# Strand and Helix Against One Face: A Case Study in Interface Design

The target was the GmrSD restriction endonucleases N-terminal domain-containing protein from Brevibacterium; the binder was a 76-residue minibinder.

Target sequence: MGLTIRKILANVQNGTIRVPAFQRGFVWDTERVAYLMDSIYKEFPYGALILWRTKEKLTHERHLGPFQLPDVEPDYPIDYVLDGQQRLTSIFGVFQTELDPVDTTPWPAVYFDMSAEAVLQESQFVCPNPEDVDLDRHFPLGTFFDVTAYRKATSGLTTEQAELIDGVQWD

Starting binder sequence: DDFDISDYEFEIIVIYFGKNRDGDGSFEEITLTYKGGILTPRADGSVKFSPKKIKEIVEKYLRKFVKVLKRIAEQR

A model of the two together, with the target as the first chain:
């Protein structure tokens, strides 16, 4: 009934949520992406997404971050993003499972830091450089909506780590 | 320039990240319905906002929305 992360992913992919072509504001800020994930995880209020639902057809962006969106014909009123494009792009880029980035544009890989203490003033999510990734410590967020990748990523965890990851709920 | 926003029908949906509805994973939201020149706020489910808060949302986002509609009208 309401929007979940899973529904946001689906609605972007099926074309019912779109970014109008005149709205450009894509920002490559890894610290902001990680902070957004931490805010959602801790259920803290962190900004909003503002949608304009209309039957008007606008020229829209063909990309969301580095991802080429499918060219689909919508059956419903379209939700156009008026504000919060960075938050939407961050959620989509972190969790989507079906698209490959279209070029060499960097996209942050976000990890849950399994060694971080649950301190309300500090983020438990990080975007380390690829050479600094430590799989005994960093759990990849990109696996949560991909059953095969999730199973592979969890197969090497200790019981304590697996229980921790089971408690990181996005749906 | 004879732009007239009252010629348009639409909804504005405000979705608040970081807070979910009833623990089902859905984010809290307010829907603002615009028809016949009138903007009517509606909070679905358990979400309640004071009239003051709704007015703040309307004033903040309607200004942005008018800019969007003007750009659309210029493209026609």

All structures and binding outcomes described here were computed, not measured; whether any design really binds is unknown.

The site centered on a target strand, A48 to R53, flanked by greasy residues (I5, I8, I40, L82, I91), the aromatic W52, and charged E43, E56, R87 and D83. In the starting model, binder strand 1 ran alongside the target strand: E11, I13 and I15 made backbone hydrogen bonds with target R53, L51 and L49. F17 reached target A48, L49, R87 and I91, while F27 packed on I5, I8 and I40. Binder helix 1 laid F65, V68 and L69 over target F22, W52 and L82, and K64 paired with D83. This was the first working design.

## 1. F17→L/V68→A

With F17→L/V68→A in place, the binder was predicted to bind the target about the same, and the working design stood. L17 kept the contacts with target A48, L49, R87 and I91 but only one of two backbone hydrogen bonds, that with G47. A68 still touched F22 but no longer L82. Leucine is smaller than phenylalanine yet equally greasy, which probably explains the tolerance at 17.

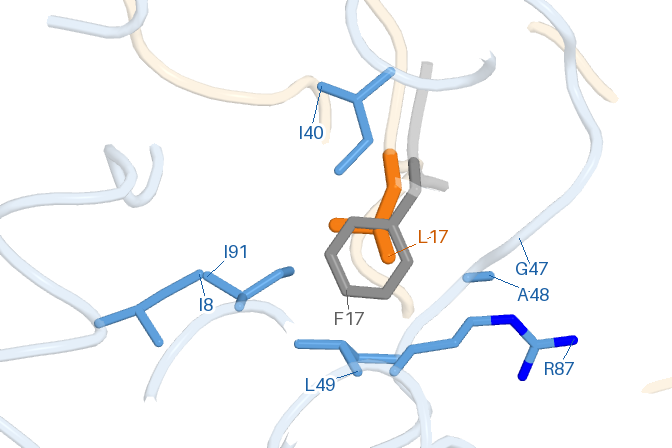
F17→L near target I40, A48, L49, R87 and I91, with the old side chain in gray, the new one in orange and the target in blue. These views use one predicted model apiece and draw its polar contacts as dashes; the text follows the consensus of the predictions, so the two can differ.

## 2. I13→V/G18→S/G25→P/Y61→N

The binder bearing I13→V/G18→S/G25→P/Y61→N was predicted to stick to the target as well as the working design, which was retained. V13 kept its backbone hydrogen bond with target L51 and its packing on L51 and R53, as expected of a slightly smaller greasy residue. S18 lost the backbone bond with F44, N61 lost I50, and P25 only grazed W170. The pose moved somewhat, and binder E29 replaced E11 as the salt-bridge partner of R53.

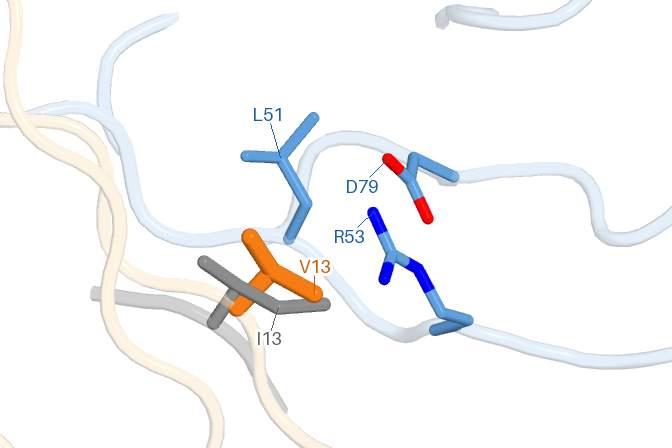
I13→V beside target L51, R53 and D79.

## 3. I12→P/V14→L/F27→Y/F65→V

Relative to the working design, I12→P/V14→L/F27→Y/F65→V was predicted to disfavor complex formation strongly, and the set was dropped. Before the change, V14 packed on target I50, F27 on I5, I8 and I40, and F65 on W52 and L82. Afterward the model gave no reliable placement, so the new contacts cannot be read. Proline commonly disrupts strands, so P12 may have contributed, but the four substitutions were not separated.

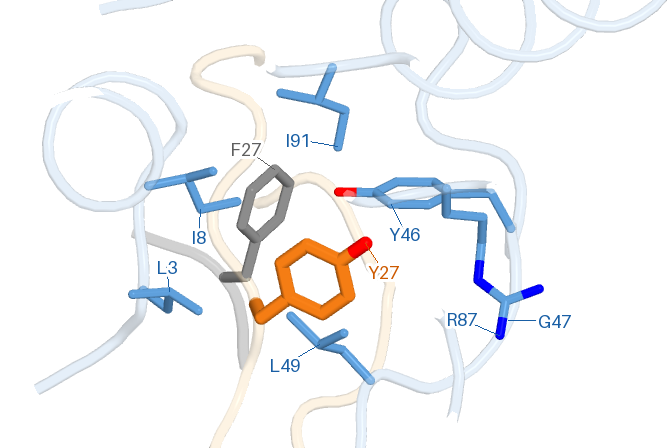
F27→Y near target L3, I8, Y46, L49 and I91.

## 4. I15→T/Y16→M/V68→L/L69→R

For I15→T/Y16→M/V68→L/L69→R, the computed binder was likely far looser than the working design, which was kept. I15 had packed on target L3, L49 and L51, Y16 on A48, V68 on F22 and L82, and L69 on W52. The variant again had no trustworthy pose. A plausible contributor is R69, which put a charge where a greasy side chain had met W52, though the blame cannot be divided.

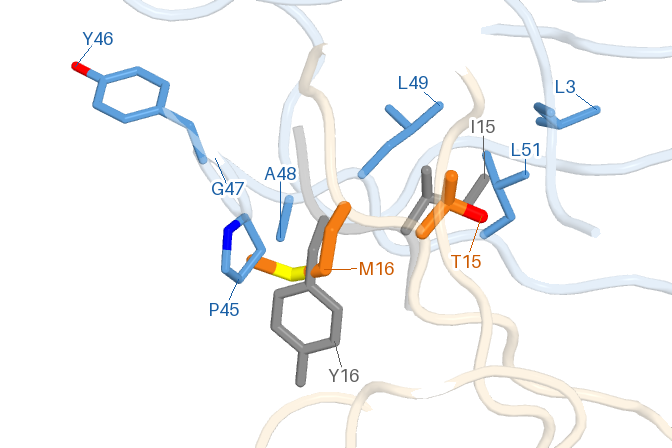
I15→T and Y16→M near target L3, P45, A48, L49 and L51.

## 5. E11→M/I12→S/F17→Y/Y61→N

With E11→M/I12→S/F17→Y/Y61→N in place, the binder was predicted to bind the target far worse, and nothing was carried forward. M11 lost both the salt bridge and the backbone bond with target R53, packing on W52 instead. The strand pairing slipped: S12 now bonded with R53 and V14 with L51. Y17 merely brushed G47 and A48, losing L49, R87 and I91. Tyrosine's polar hydroxyl was perhaps a poor match for that largely greasy pocket.

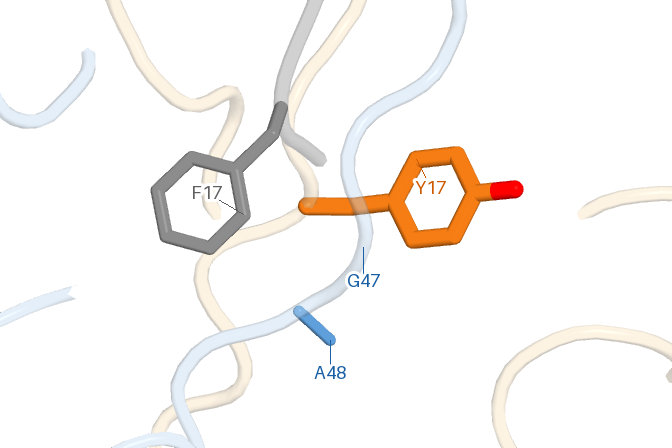
F17→Y near target G47 and A48, with the old binder laid onto the new pose.

## 6. G45→K/F65→I

The binder bearing G45→K/F65→I was predicted to stick to the target far better than the working design, and both substitutions were carried forward. I65 still packed on target W52 and L82 with a smaller, equally greasy side chain. K45 made no lasting contact. Nearby, K60 took over the salt bridge with D83, K64 turned to the backbone of L82, and L69 reached E56. These modest rearrangements do not fully explain so large a gain, and the two substitutions were not tested apart.

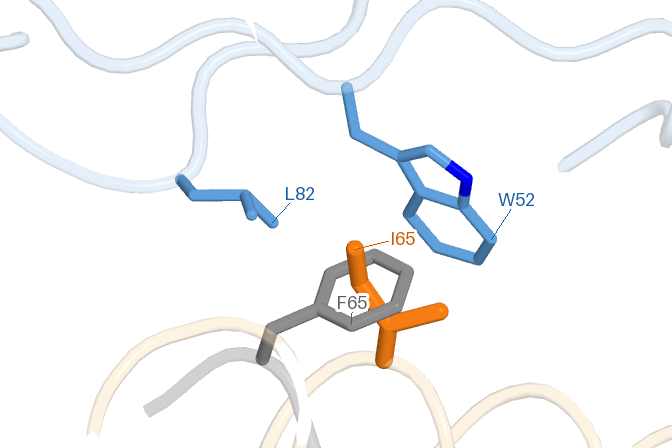
F65→I against target W52 and L82.

## 7. E11→Q/I15→Y/G18→F/I65→W

Relative to the new working design, E11→Q/I15→Y/G18→F/I65→W was predicted to disfavor complex formation strongly, and it was set aside. Q11 kept its backbone bond and packing with target R53 but, being uncharged, lost the salt bridge. Y15 held its backbone bond with L49 but no longer packed on it, F18 met P45, and W65 traded W52 for I50. K60 and K64 also lost D83 and L82. The larger side chains at 15 and 65 may have fitted less well.

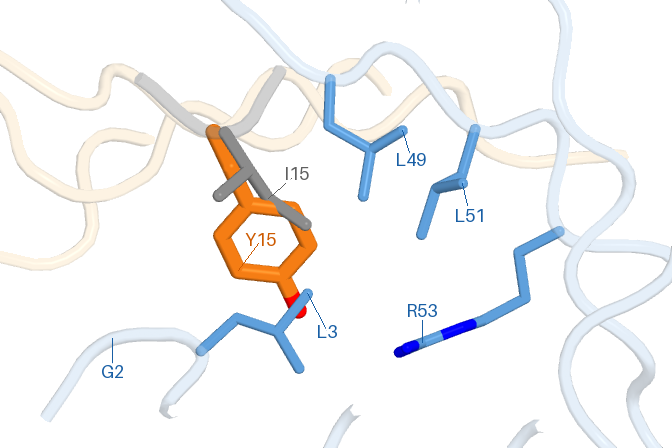
I15→Y near target G2, L3, L49, L51 and R53.

## 8. E11→D/R42→K/K64→E/I65→K

For E11→D/R42→K/K64→E/I65→K, the computed binder was likely far looser than the working design, which stayed in place. D11, one carbon shorter, kept only the backbone bond with target R53. K42, like R42, touched nothing. E64 lost the backbone of L82, K65 lost W52 and L82, and K60 let go of D83. Charge probably mattered: E64 brought a negative group toward acidic D83, and K65 replaced a greasy contact.

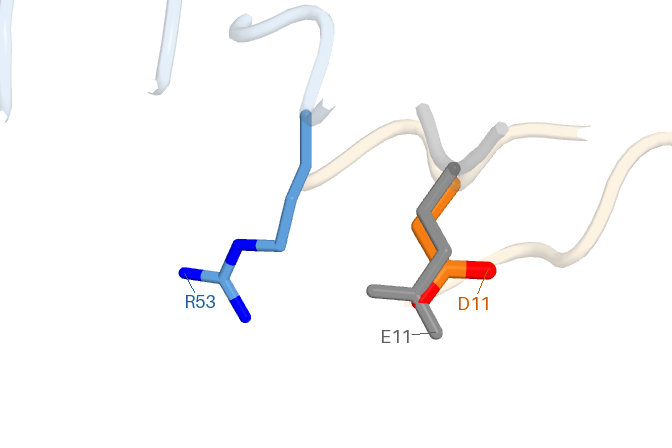
E11→D opposite target R53.

## 9. N20→R/S26→V

With N20→R/S26→V in place, the binder was predicted to bind the target about the same, so the working design was unchanged. R20, like N20, made no steady contact. V26 left target G2 for I5, a sensible move for a greasy side chain. F17 gained I5 and I40 but lost its backbone bonds with Y46 and G47, while the side chain of E29 bonded to the backbone of L3. Gains and losses may have roughly balanced.

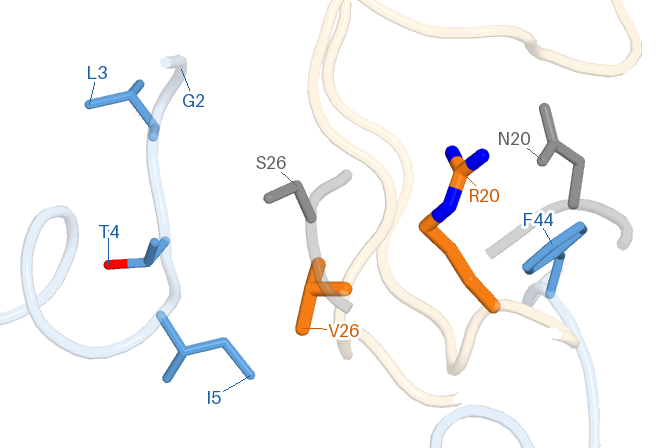
S26→V and N20→R near target G2, L3, T4, I5 and F44.

## 10. E11→Y/Y16→N/G18→I/S26→Y

The binder bearing E11→Y/Y16→N/G18→I/S26→Y was predicted to stick to the target far worse than the working design, and it was discarded. Y11 still packed on target R53 and hydrogen-bonded to it, but the salt bridge was gone. Its backbone now paired with L51, while E9 took over R53. N16 swapped A48 for P45, I18 only skimmed E43, and Y26 lost G2. Removing the negative charge opposite R53 may have helped the strand slip.

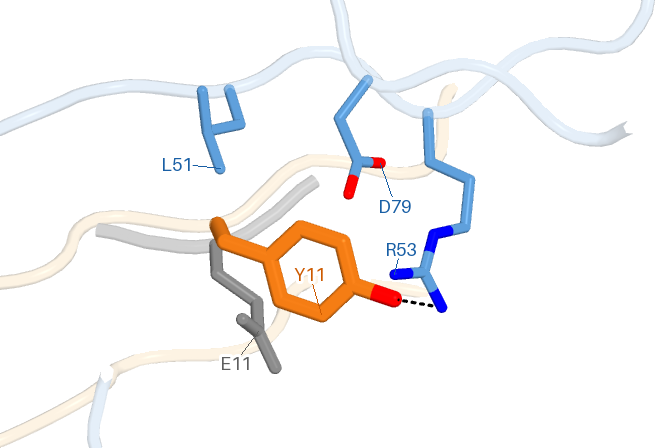
E11→Y near target L51, R53 and D79, with the old binder laid onto the new pose.

## 11. F10→I/K19→R

Relative to the working design, F10→I/K19→R was predicted to leave complex formation about unaffected, and neither substitution was adopted. I10 had only a light touch on target W52, where F10 had packed firmly. R19 gave up K19's salt bridge with E43 and rested on P45. The E11 salt bridge with R53 disappeared too, although E11 itself was unchanged. The contacts do not show why these losses cost so little.

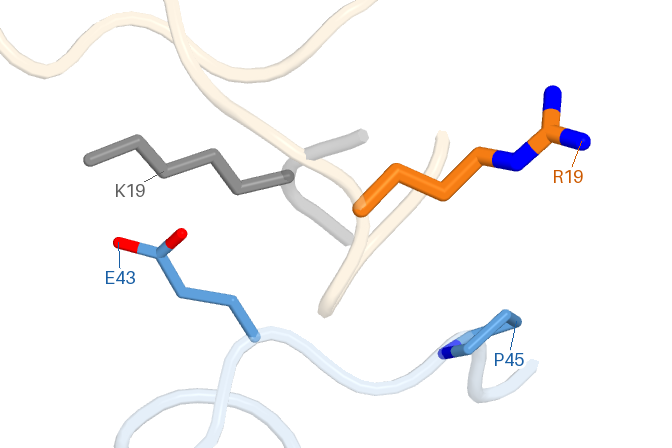
K19→R near target E43 and P45.

## 12. F17→I/R76→I

For F17→I/R76→I, the computed binder was likely on par with the working design, which remained as it was. I17 kept both backbone bonds, with target Y46 and G47, and packed on I40, L49, R87 and I91. I76 could not replace R76's salt bridge with E56. Isoleucine's greasy character probably suited the pocket at 17, and the bond to E56 appeared dispensable in this pairing.

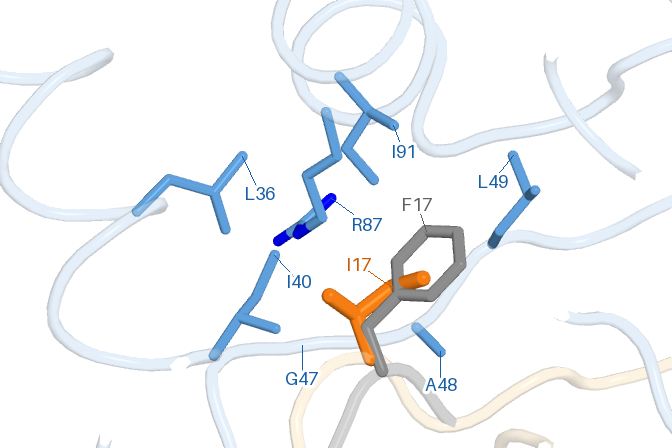
F17→I near target L36, I40, A48, L49, R87 and I91.

## 13. F17→L/G18→S/N20→R/S26→V

With F17→L/G18→S/N20→R/S26→V in place, the binder was predicted to bind the target better, and all four substitutions joined G45→K/F65→I in the working design. L17 held target A48, R87, I91 and the backbone of G47. S18 packed on E43, R20 brushed it, and the backbone of R21 hydrogen-bonded to it. V26 covered G2 and T4. N20→R/S26→V had made little difference together in trial 9, so the gain probably needed F17→L, G18→S or the combination.

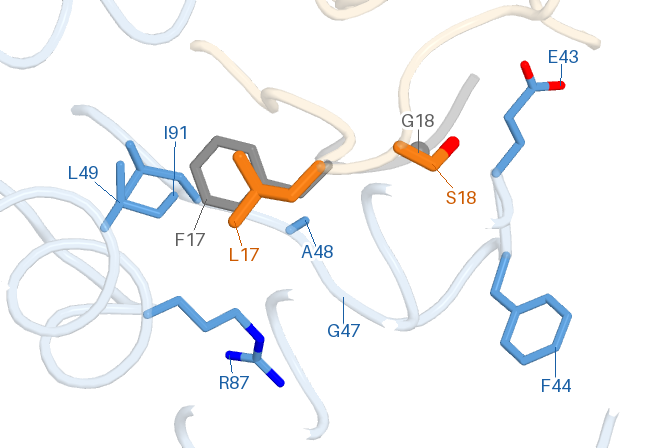
F17→L and G18→S near target E43, F44, A48, L49, R87 and I91.

## 14. F10→L/I15→L/L17→Y/K64→M

The binder bearing F10→L/I15→L/L17→Y/K64→M was predicted to stick to the target worse than the working design, and it was not kept. L10 still packed on target W52, and L15 kept its backbone bond with L49. Y17, however, lost G47, A48, R87 and I91, keeping only I40. M64 lost the hydrogen bond to the backbone of L82, which its side chain is poorly suited to make. The pose shifted, and contacts with E43 and D83 vanished.

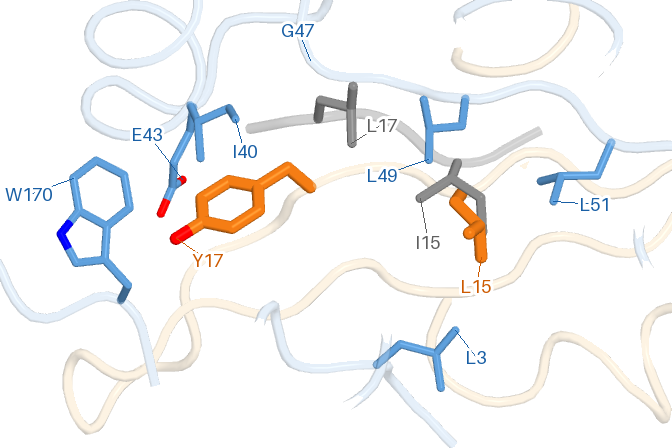
L17→Y and I15→L near target L3, I40, G47, L49 and L51.

## 15. G25→N/I72→L

Relative to the working design, G25→N/I72→L was predicted to leave complex formation about unaffected, so neither was carried forward. N25's polar side chain hydrogen-bonded to the backbone of target W170 and D171, where G25 had only grazed the target. L72 packed on L58. These added contacts brought no clear predicted benefit, for reasons the model does not reveal.

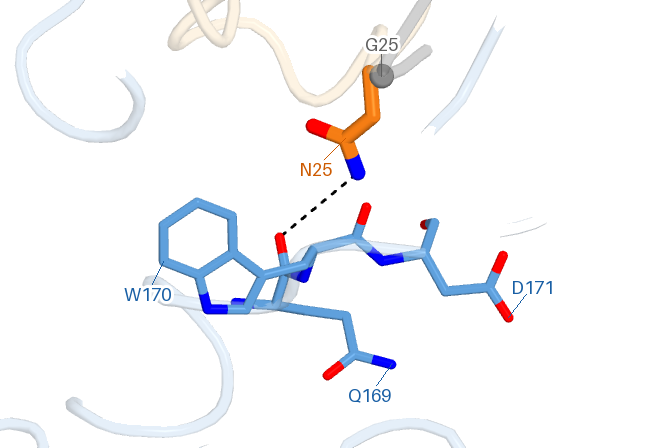
G25→N near target Q169, W170 and D171.

## 16. I72→L/E74→K

For I72→L/E74→K, the computed binder was likely on par with the working design, which was retained. L72 brushed target E56, K57 and L58, much as I72 had. Residue 74 reversed its charge without touching the target before or after. Similar greasy side chains at 72 and an idle position at 74 probably account for the small effect.

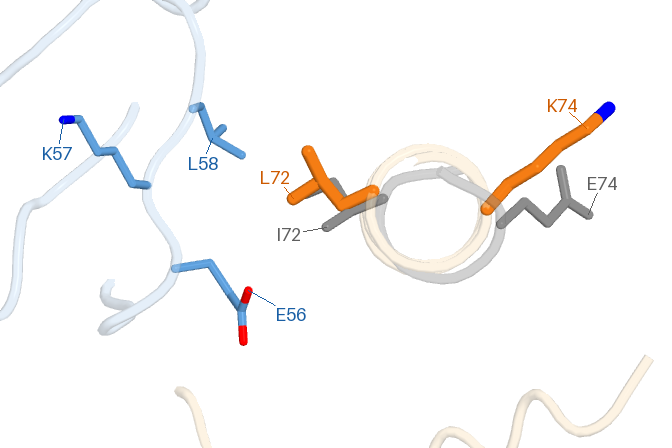
I72→L and E74→K near target E56, K57 and L58.

## 17. Y8→H/Y61→S

With Y8→H/Y61→S in place, the binder was predicted to bind the target about the same, and the working design was left alone. H8, like Y8, only skimmed target E56. S61 was too small to keep Y61's packing on I50, L82 and D83, and lost the hydrogen bond to D83. K60's salt bridge with D83 also went, but I57 packed on I50 and K64 on L82, perhaps compensating.

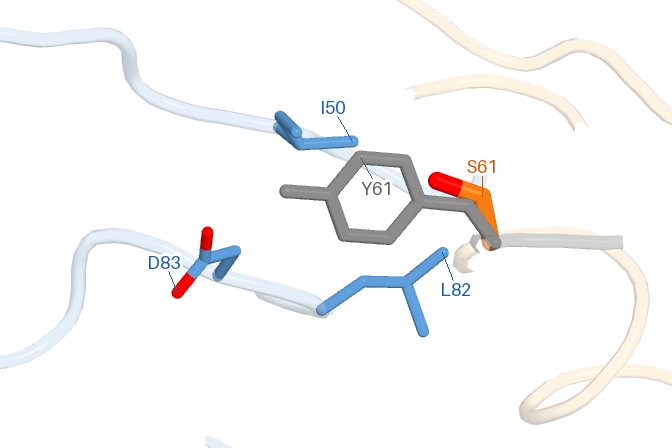
Y61→S near target I50, L82 and D83.

## The final design and what the target wants

The overall best was the variant from trial 13, carrying F17→L/G18→S/N20→R/S26→V/G45→K/F65→I, and it was predicted to bind far better than the starting design.

Final binder sequence: DDFDISDYEFEIIVIYLSKRRDGDGVFEEITLTYKGGILTPRADKSVKFSPKKIKEIVEKYLRKIVKVLKRIAEQR

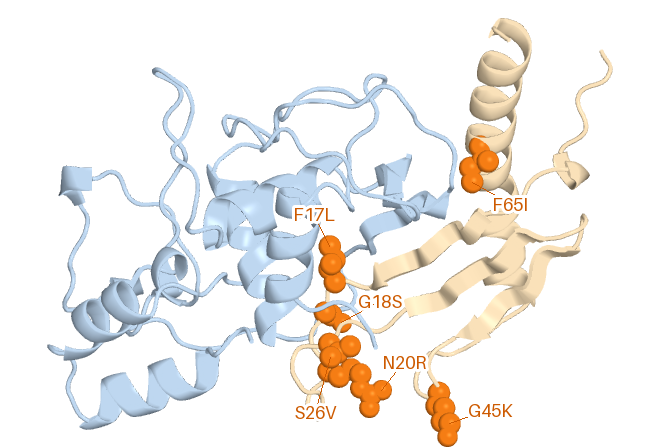
The whole final complex, with the target in pale blue, the binder in pale orange, and side chains that differ from the start as orange spheres.

The predictions favored a binder strand paired with target L49, L51 and R53, with greasy residues at 13 and 15. Valine was tolerated at 13; threonine, tyrosine and leucine at 15 appeared only in losing sets. Glutamate suited position 11 opposite R53: every replacement fell in a much weaker set, though the salt bridge itself sometimes vanished without cost.

Position 17 called for a greasy side chain against A48, R87 and I91. Phenylalanine, leucine and isoleucine all served, whereas tyrosine twice accompanied a loss. Around E43, small S18 and positively charged R21 looked favorable.

On the helix, isoleucine at 65 suited W52 and L82, while valine, tryptophan and lysine there came with large losses. Lysine at 64 suited the backbone of L82 near acidic D83; glutamate and methionine came in weaker sets. A greasy residue at 69 was the safer choice beside W52. Positions 10, 61, 72 and 76 looked more forgiving.

The predictions advised against proline within the strand, charge on the greasy helix face, and negative charge near D83. Most of these warnings come from grouped substitutions, so each remains a likelihood, not a proven rule.